Engineering a nanobody against a four helix bundle protein

The target was a four helix bundle protein from Candidatus Firestonebacteria bacterium RIFOXYC2_FULL_39_67.

Target sequence: MKAERFEDLNIYKEARVLAKDIYEISRLPGFEKDFYLVGQIRRSAVSIMSNIAEGFERKGDKEFSQFLFIAKGSCGELRAQMDIIMDQGYVKDAPYKSIRNKSEKLNSMISNLIKYLRVK

Starting nanobody, numbered sequentially along the chain: QVQLQESGGGLVQPGGSLRLSCAASGSSRPFDVMGWYRQDPGKGRELVALILFGDFTMYAGSVKGRFTISRDNAKNTVYLEMSSLKPEDTAVYYCNAANLYGSDDLPIFWGQGTQVTVSS

Here is the predicted structure of the unmutated complex.
Amino acid sequence: MKAERFEDLNIYKEARVLAKDIYEISRLPGFEKDFYLVGQIRRSAVSIMSNIAEGFERKGDKEFSQFLFIAKGSCGELRAQMDIIMDQGYVKDAPYKSIRNKSEKLNSMISNLIKYLRVK
Amino acid sequence: QVQLQESGGGLVQPGGSLRLSCAASGSSRPFDVMGWYRQDPGKGRELVALILFGDFTMYAGSVKGRFTISRDNAKNTVYLEMSSLKPEDTAVYYCNAANLYGSDDLPIFWGQGTQVTVSS
Repeated sequence: MKAERFEDLNIYKEARVLAKDIYEISRLPGFEKDFYLVGQIRRSAVSIMSNIAEGFERKGDKEFSQFLFIAKGSCGELRAQMDIIMDQGYVKDAPYKSIRNKSEKLNSMISNLIKYLRVK
Repeated sequence: QVQLQESGGGLVQPGGSLRLSCAASGSSRPFDVMGWYRQDPGKGRELVALILFGDFTMYAGSVKGRFTISRDNAKNTVYLEMSSLKPEDTAVYYCNAANLYGSDDLPIFWGQGTQVTVSS
């Protein structure tokens, strides 16, 4: 009998890739010294992963939906922070667009899963 | 276009088993999610089980350990193996399917339902 694990969720896998990207760019010269913003965006990235995992572990469809809402909010927060990071010149256009696109895709996946779970 | 057809419902004694099937036609690719919902008269539908692309499954707490959802992507078919059935499981069971990526609108395709009656 196979046990279900949050690591197998596509939204979790996507969140994990996004977090790796955030940690990579936050070590770039210039950006790395902006300790507040580095801390903020790392927290946002970790929050997406953590809330997906926590929602999964609680096993109720309403609780999963609630934690998915929190994860979705963290995706939005991360996108806004990426705009600040770009405006400060901390990252180049290609990494900025790549990370923003991953966050938007992840947000869409989470949003649609929430909508599906809330069908009456 | 997309049509979903449930089968396998019926009358069963408490403790019994049933296997529901739902075949989807009119789609050129497997759905991102397929699921089973059930409905008592005059109430909204409630999630019983879902299965995502990549075989991740989730169950309502009331059926966990007793029901198993699976899918055959080649046949575009989802199954619900129900065991240890209780009178509380009596309902019309609906299958559905959706694609989670892309549009902000989430079109969900529904079957017509199949009655499951568990009576002592």

All structures and outcomes were computed, not measured, with each effect judged by comparing predicted interfaces.

Step 1 made F56P+D104P, and predicted binding was improved. In CDR2, the binder's P56 kept the phenylalanine's contacts with target L9 and F56 and added target D8, although neighbouring T57 lost a backbone hydrogen bond to target E4. In CDR3, P104 retained the backbone hydrogen bond to target K115. Proline restricts backbone motion and may have steadied either loop. Both edits entered the parent sequence.

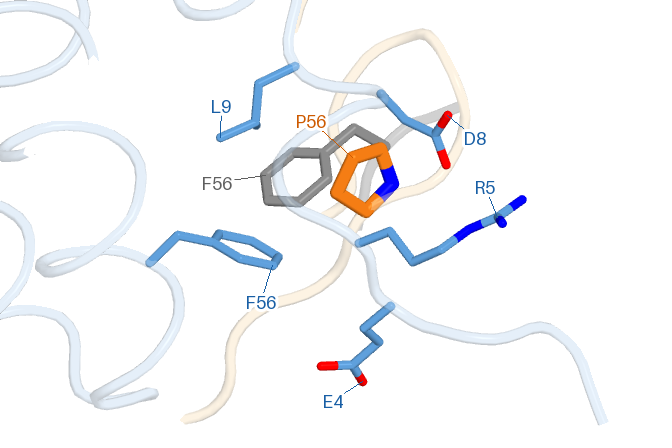
F56P near target E4, R5, D8, L9 and F56, with the old side chain gray, the new one orange and target residues blue. Here and below, any dashes link polar atoms that lie close in one sampled model; the text goes by what most predictions agree on, which may be fewer bonds.

Step 2 tried M34Q+N96W, and the modelled interaction became much weaker. N96 in CDR3 had hydrogen-bonded to target Y116, whereas tryptophan only lay against it. The binder's G35, Y37 and L50 also lost contacts with that tyrosine, suggesting that the bulky indole disturbed its pocket. M34 had scarcely reached the target, but a polar replacement could have unsettled the nanobody's core.

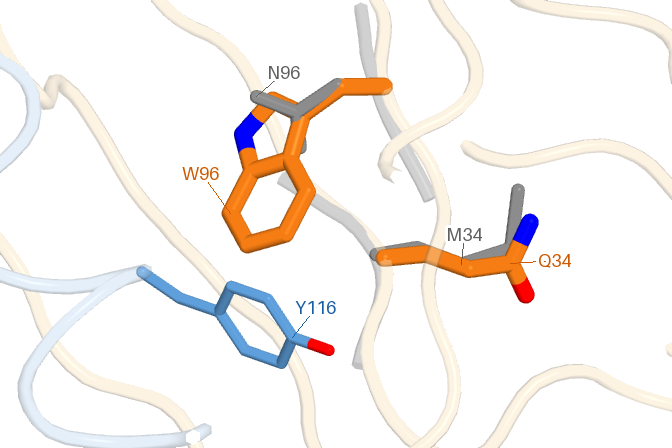
N96W and M34Q with target Y116.

Step 3, M58G+Y101I, gave a predicted loss. M58 in CDR2 had rested against target F56, K59, G60 and F64, and glycine kept none of these contacts. In CDR3, I101 still met target K105 and M109 but no longer S108. Both edits shrank a side chain, so either could have cost useful packing.

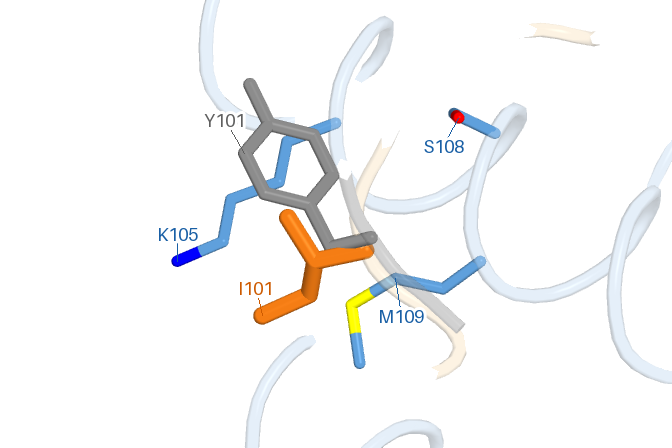
Y101I near target K105, S108 and M109.

Step 4 introduced L52D+D55E into CDR2 and was predicted to be very harmful. D52 still touched target L9, but now set a charge against a hydrocarbon side chain, a plausible penalty. E55 also largely lost the aspartate's contact with target K2.

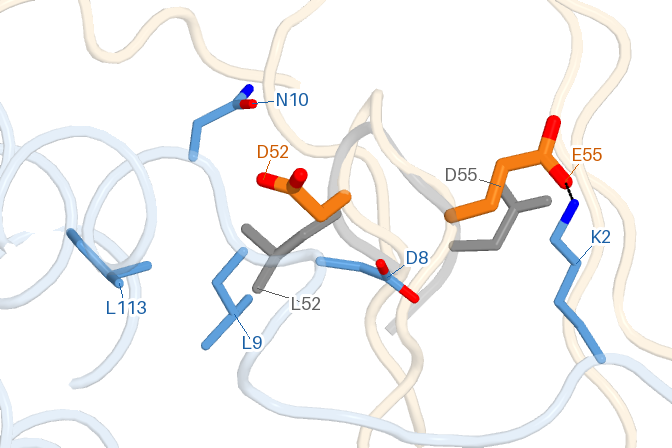
D55E and L52D near target K2, D8, L9, N10 and L113.

Step 5 made Y101W, which left predicted binding essentially unchanged. Tryptophan kept the contact with target M109 and exchanged K105 and S108 for N10 and I11. The site apparently had room for either aromatic ring, and the parent sequence kept tyrosine.

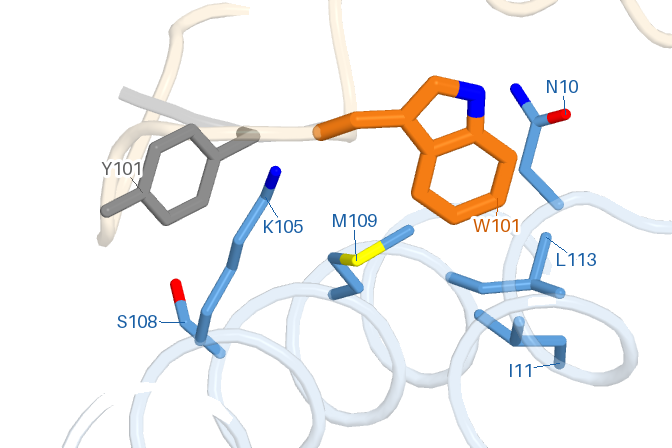
Y101W near target N10, I11, K105, S108, M109 and L113.

Step 6 tested L100K, and predicted binding was sharply reduced. L100 in CDR3 had nestled against target N112 and L113, with a backbone hydrogen bond to N112. With lysine, the complex could not be modelled reliably. A charged group probably suited this partly hydrophobic site poorly.

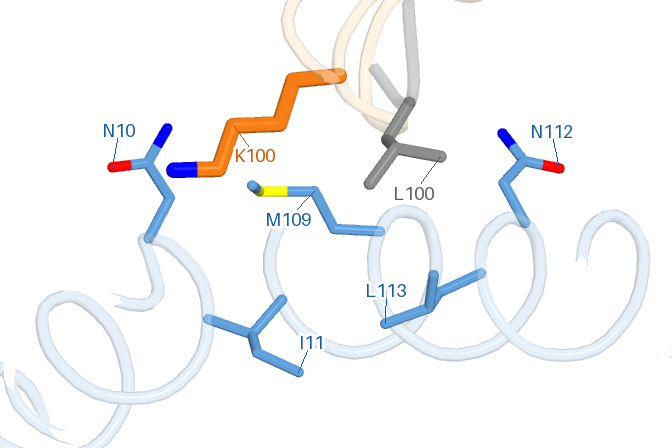
L100K, overlaid on the parent's pose, near target N10, I11, M109, N112 and L113.

Step 7 combined G54R+N96D, for a large predicted loss. G54 in CDR2 had only grazed target D8, while N96 had hydrogen-bonded to target Y116. Aspartate is similar in shape to asparagine but is charged and lacks its side-chain hydrogen bond donor. That may have mattered, although the binding geometry was too uncertain to tell.

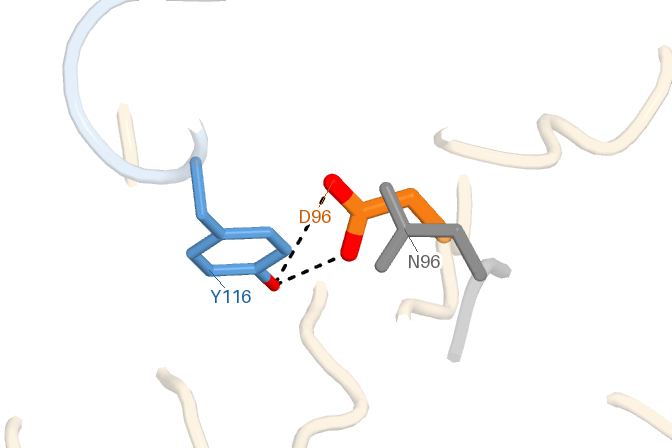
N96D with target Y116.

Step 8 made G54M+P104I, and the variant was predicted to bind more weakly. M54 found no lasting partner, I104 kept the backbone hydrogen bond to target K115, and the binder's Y101 slipped off target S108. These small shifts explained little, though losing proline may have loosened CDR3.

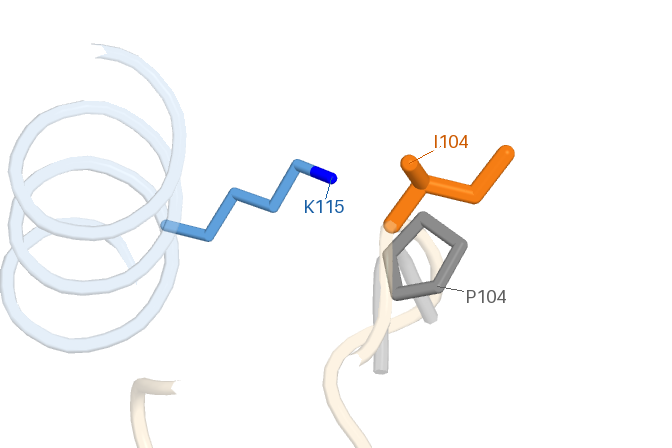
P104I with target K115.

Step 9 tried D55Y+L100A, and the modelled interaction weakened greatly. No dependable arrangement of the complex emerged. Alanine was probably too small to cover target N112 and L113 as leucine had, but the edit at binder D55, which had touched target K2, could also have contributed.

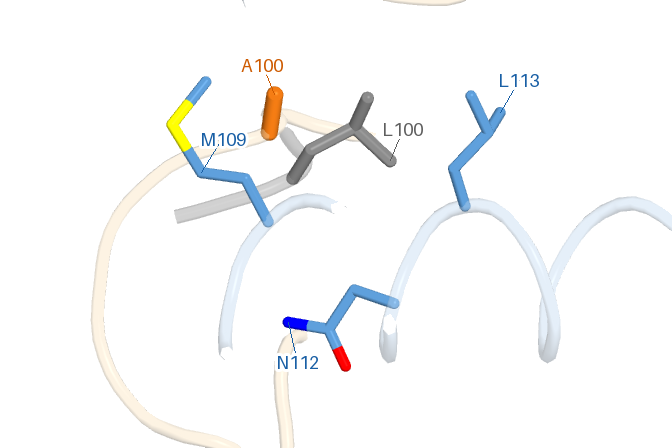
L100A, overlaid on the parent's pose, near target M109, N112 and L113.

Step 10, Y59R+L100N, was predicted to be severely harmful. The binder's placement again became uncertain. Its Y59 in CDR2 had merely brushed target E4 and K59, so suspicion fell more on exchanging leucine for a polar amide beside target L113.

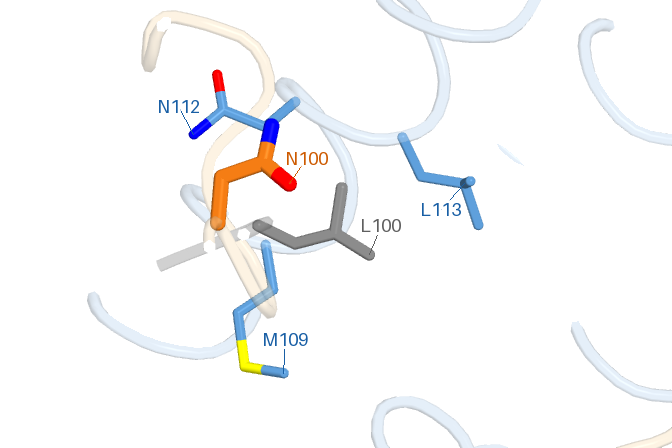
L100N, overlaid on the parent's pose, near target M109, N112 and L113.

Step 11 made V33F+L100M, and predicted binding fell steeply. V33 in CDR1 had bordered target Y116, where phenylalanine might have caused crowding. Methionine kept position 100 hydrophobic but lacked leucine's branched shape. Without a trustworthy model of the complex, neither explanation could be checked.

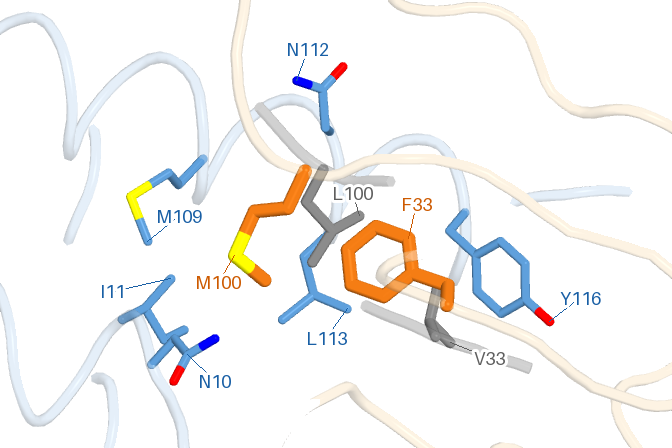
L100M and V33F near target N10, I11, M109, N112, L113 and Y116.

Step 12 paired L52N+L100M, giving a large predicted loss. This variant also lacked a reliable binding geometry. Two failures with methionine suggested that hydrophobicity alone was insufficient at position 100, though L52N also put a polar group where leucine had met target L9.

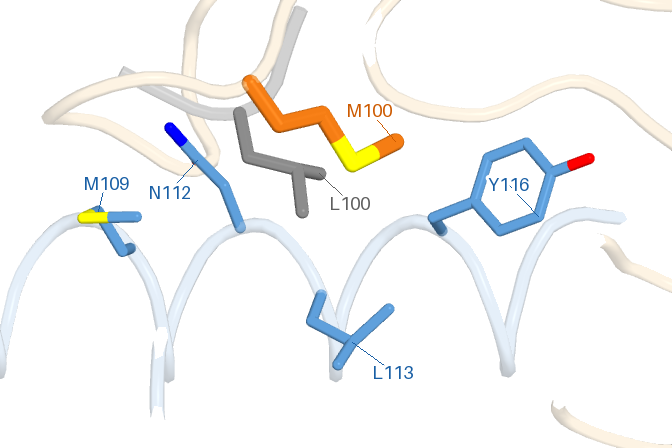
L100M, overlaid on the parent's pose, near target M109, N112, L113 and Y116.

Step 13 made G102P, and the modelled interaction became much stronger. Glycine had made no persistent contact, whereas P102 formed a backbone hydrogen bond to target S108. The binder's L100 gained packing and a backbone-to-backbone hydrogen bond with target M109, and P104 settled against target S108. Some contacts were given up, including those of P104 and L106 with target K115. Proline probably held CDR3 in a shape that better fitted the helix, and the edit joined the parent sequence.

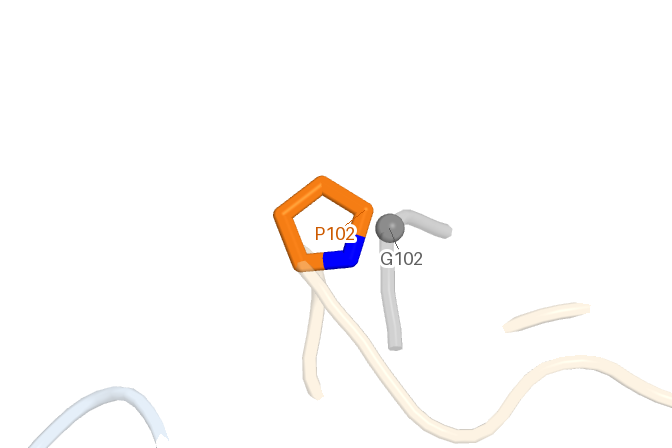
G102P, with no target residue near enough to be drawn.

Step 14 tested L50D+L100F, and predicted binding was greatly reduced. L50 in CDR2 had flanked target Y116, and aspartate brought a charge to that spot. Phenylalanine may have been too bulky for leucine's place among target M109, N112 and L113. The complex was too poorly defined to separate these effects.

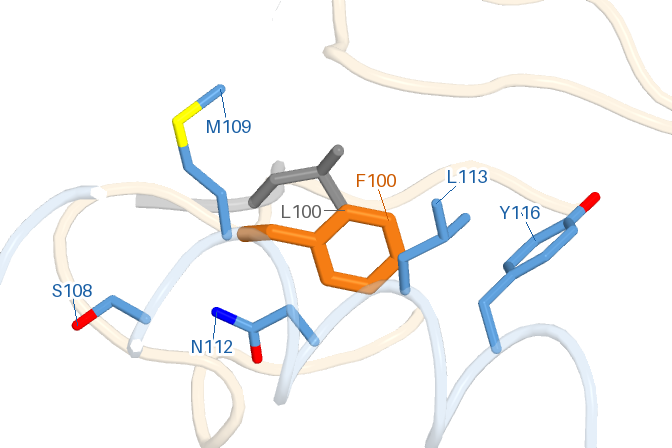
L100F, overlaid on the parent's pose, near target S108, M109, N112, L113 and Y116.

Step 15 introduced Y101D+P107T into CDR3 and was predicted to be harmful. D101 lost the ring's contacts with target K105 and M109, and T107 lost proline's faint contact with target K115. The hydrogen bonds from L100 to target M109 and from P102 to target S108 also vanished, suggesting that the loop had shifted.

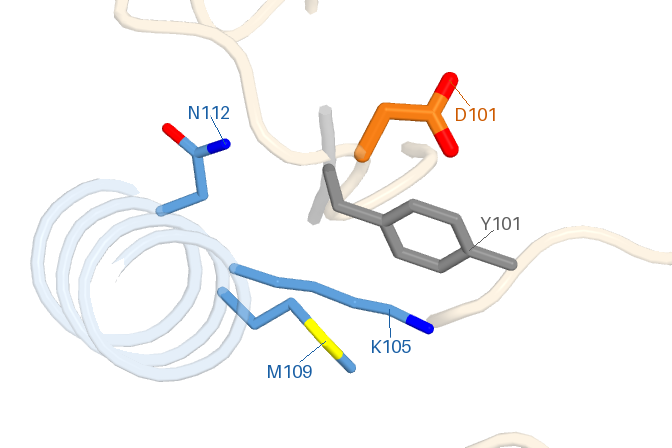
Y101D near target K105, M109 and N112.

Step 16 made the reversion P104D, and the variant was predicted to bind far more weakly. Aspartate hydrogen-bonded to target S108 and, through its backbone, to K115. However, the binder's L100, P102 and L106 lost backbone hydrogen bonds to target M109, S108 and N112, respectively. This single edit showed the value of P104 alongside P102, probably in maintaining the loop's shape.

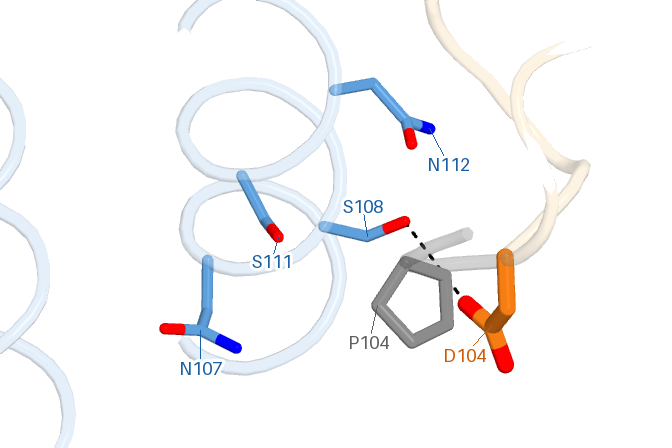
P104D near target N107, S108, S111 and N112.

Step 17 tried L100I+S103E, for a heavy predicted loss. I100 still touched target M109, N112 and L113, and E103 kept a backbone hydrogen bond to N112. Yet the hydrogen bonds from position 100 to target M109 and from P102 to target S108 disappeared, as did the salt bridge between binder D105 and target K115. Either isoleucine's different branching or the larger, charged glutamate could have displaced the loop.

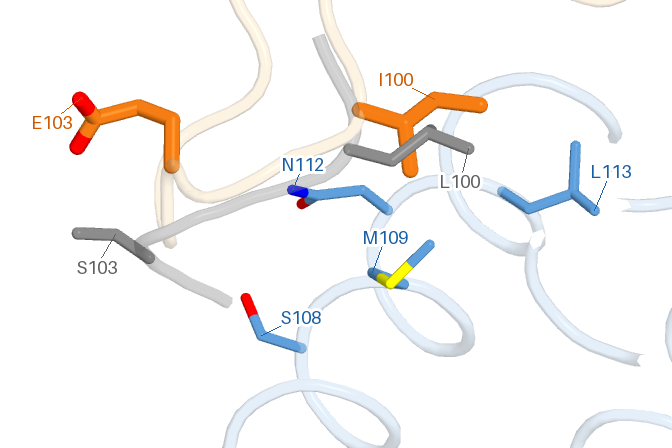
L100I and S103E near target S108, M109, N112 and L113.

Step 18 made G54K+D55G, and predicted binding was improved. Neither CDR2 position had held a steady contact in the parent sequence, and both now lightly touched target D8. Adding a positive charge and removing a negative one near this aspartate may have helped, though such faint contacts could not establish the cause. Both edits were kept.

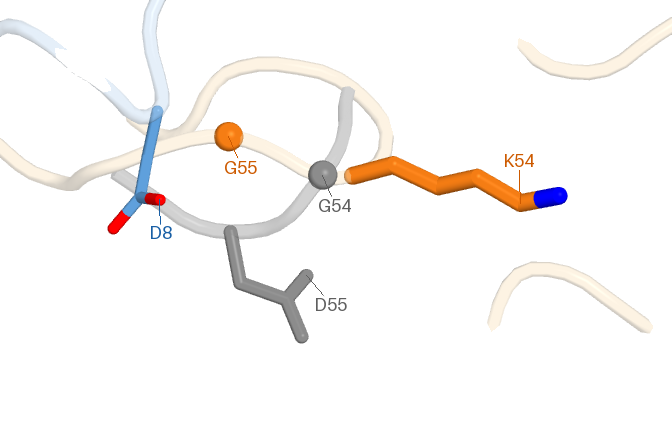
D55G and G54K with target D8.

The best design thus carried G54K+D55G+F56P+G102P+P104 in place of D104. It had a confidently modelled interface and was predicted to bind much more tightly than the starting nanobody.

Final sequence: QVQLQESGGGLVQPGGSLRLSCAASGSSRPFDVMGWYRQDPGKGRELVALILFKGPTMYAGSVKGRFTISRDNAKNTVYLEMSSLKPEDTAVYYCNAANLYPSPDLPIFWGQGTQVTVSS

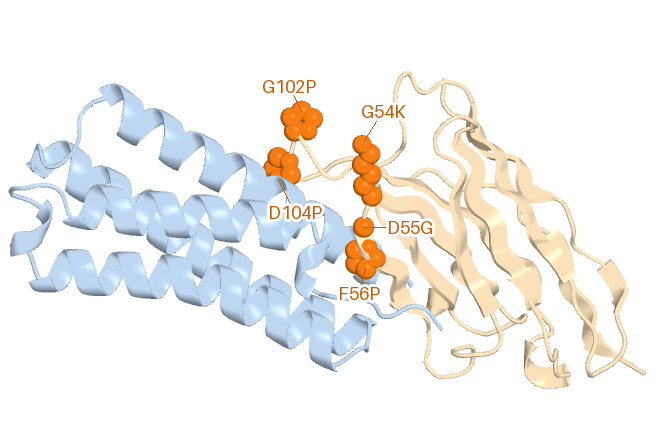
The final complex, with the target pale blue, the binder pale orange and side chains that differ from the start as orange spheres.

The predictions favored a binder that enclosed target Y116, using compact hydrophobic residues at V33 and L50, the ring of Y37, and hydrogen bonds from G35, Y37 and N96. Along the target helix from S108 to K115, they favored leucine at binder position 100, an aromatic ring at 101 and prolines at 102 and 104, with D105 pairing with target K115. In CDR2, they favored nonpolar L52, P56 and M58 for the patch formed by target L9, F56 and F64, and the K54 and G55 pair near target D8.

The changes to avoid were replacing L100, adding bulk or charge around target Y116, and disturbing the backbone hydrogen bonds of CDR3. Every variant lacking L100 was predicted to bind far more weakly, although only lysine was tested alone, and the warning about target Y116 rested on paired edits.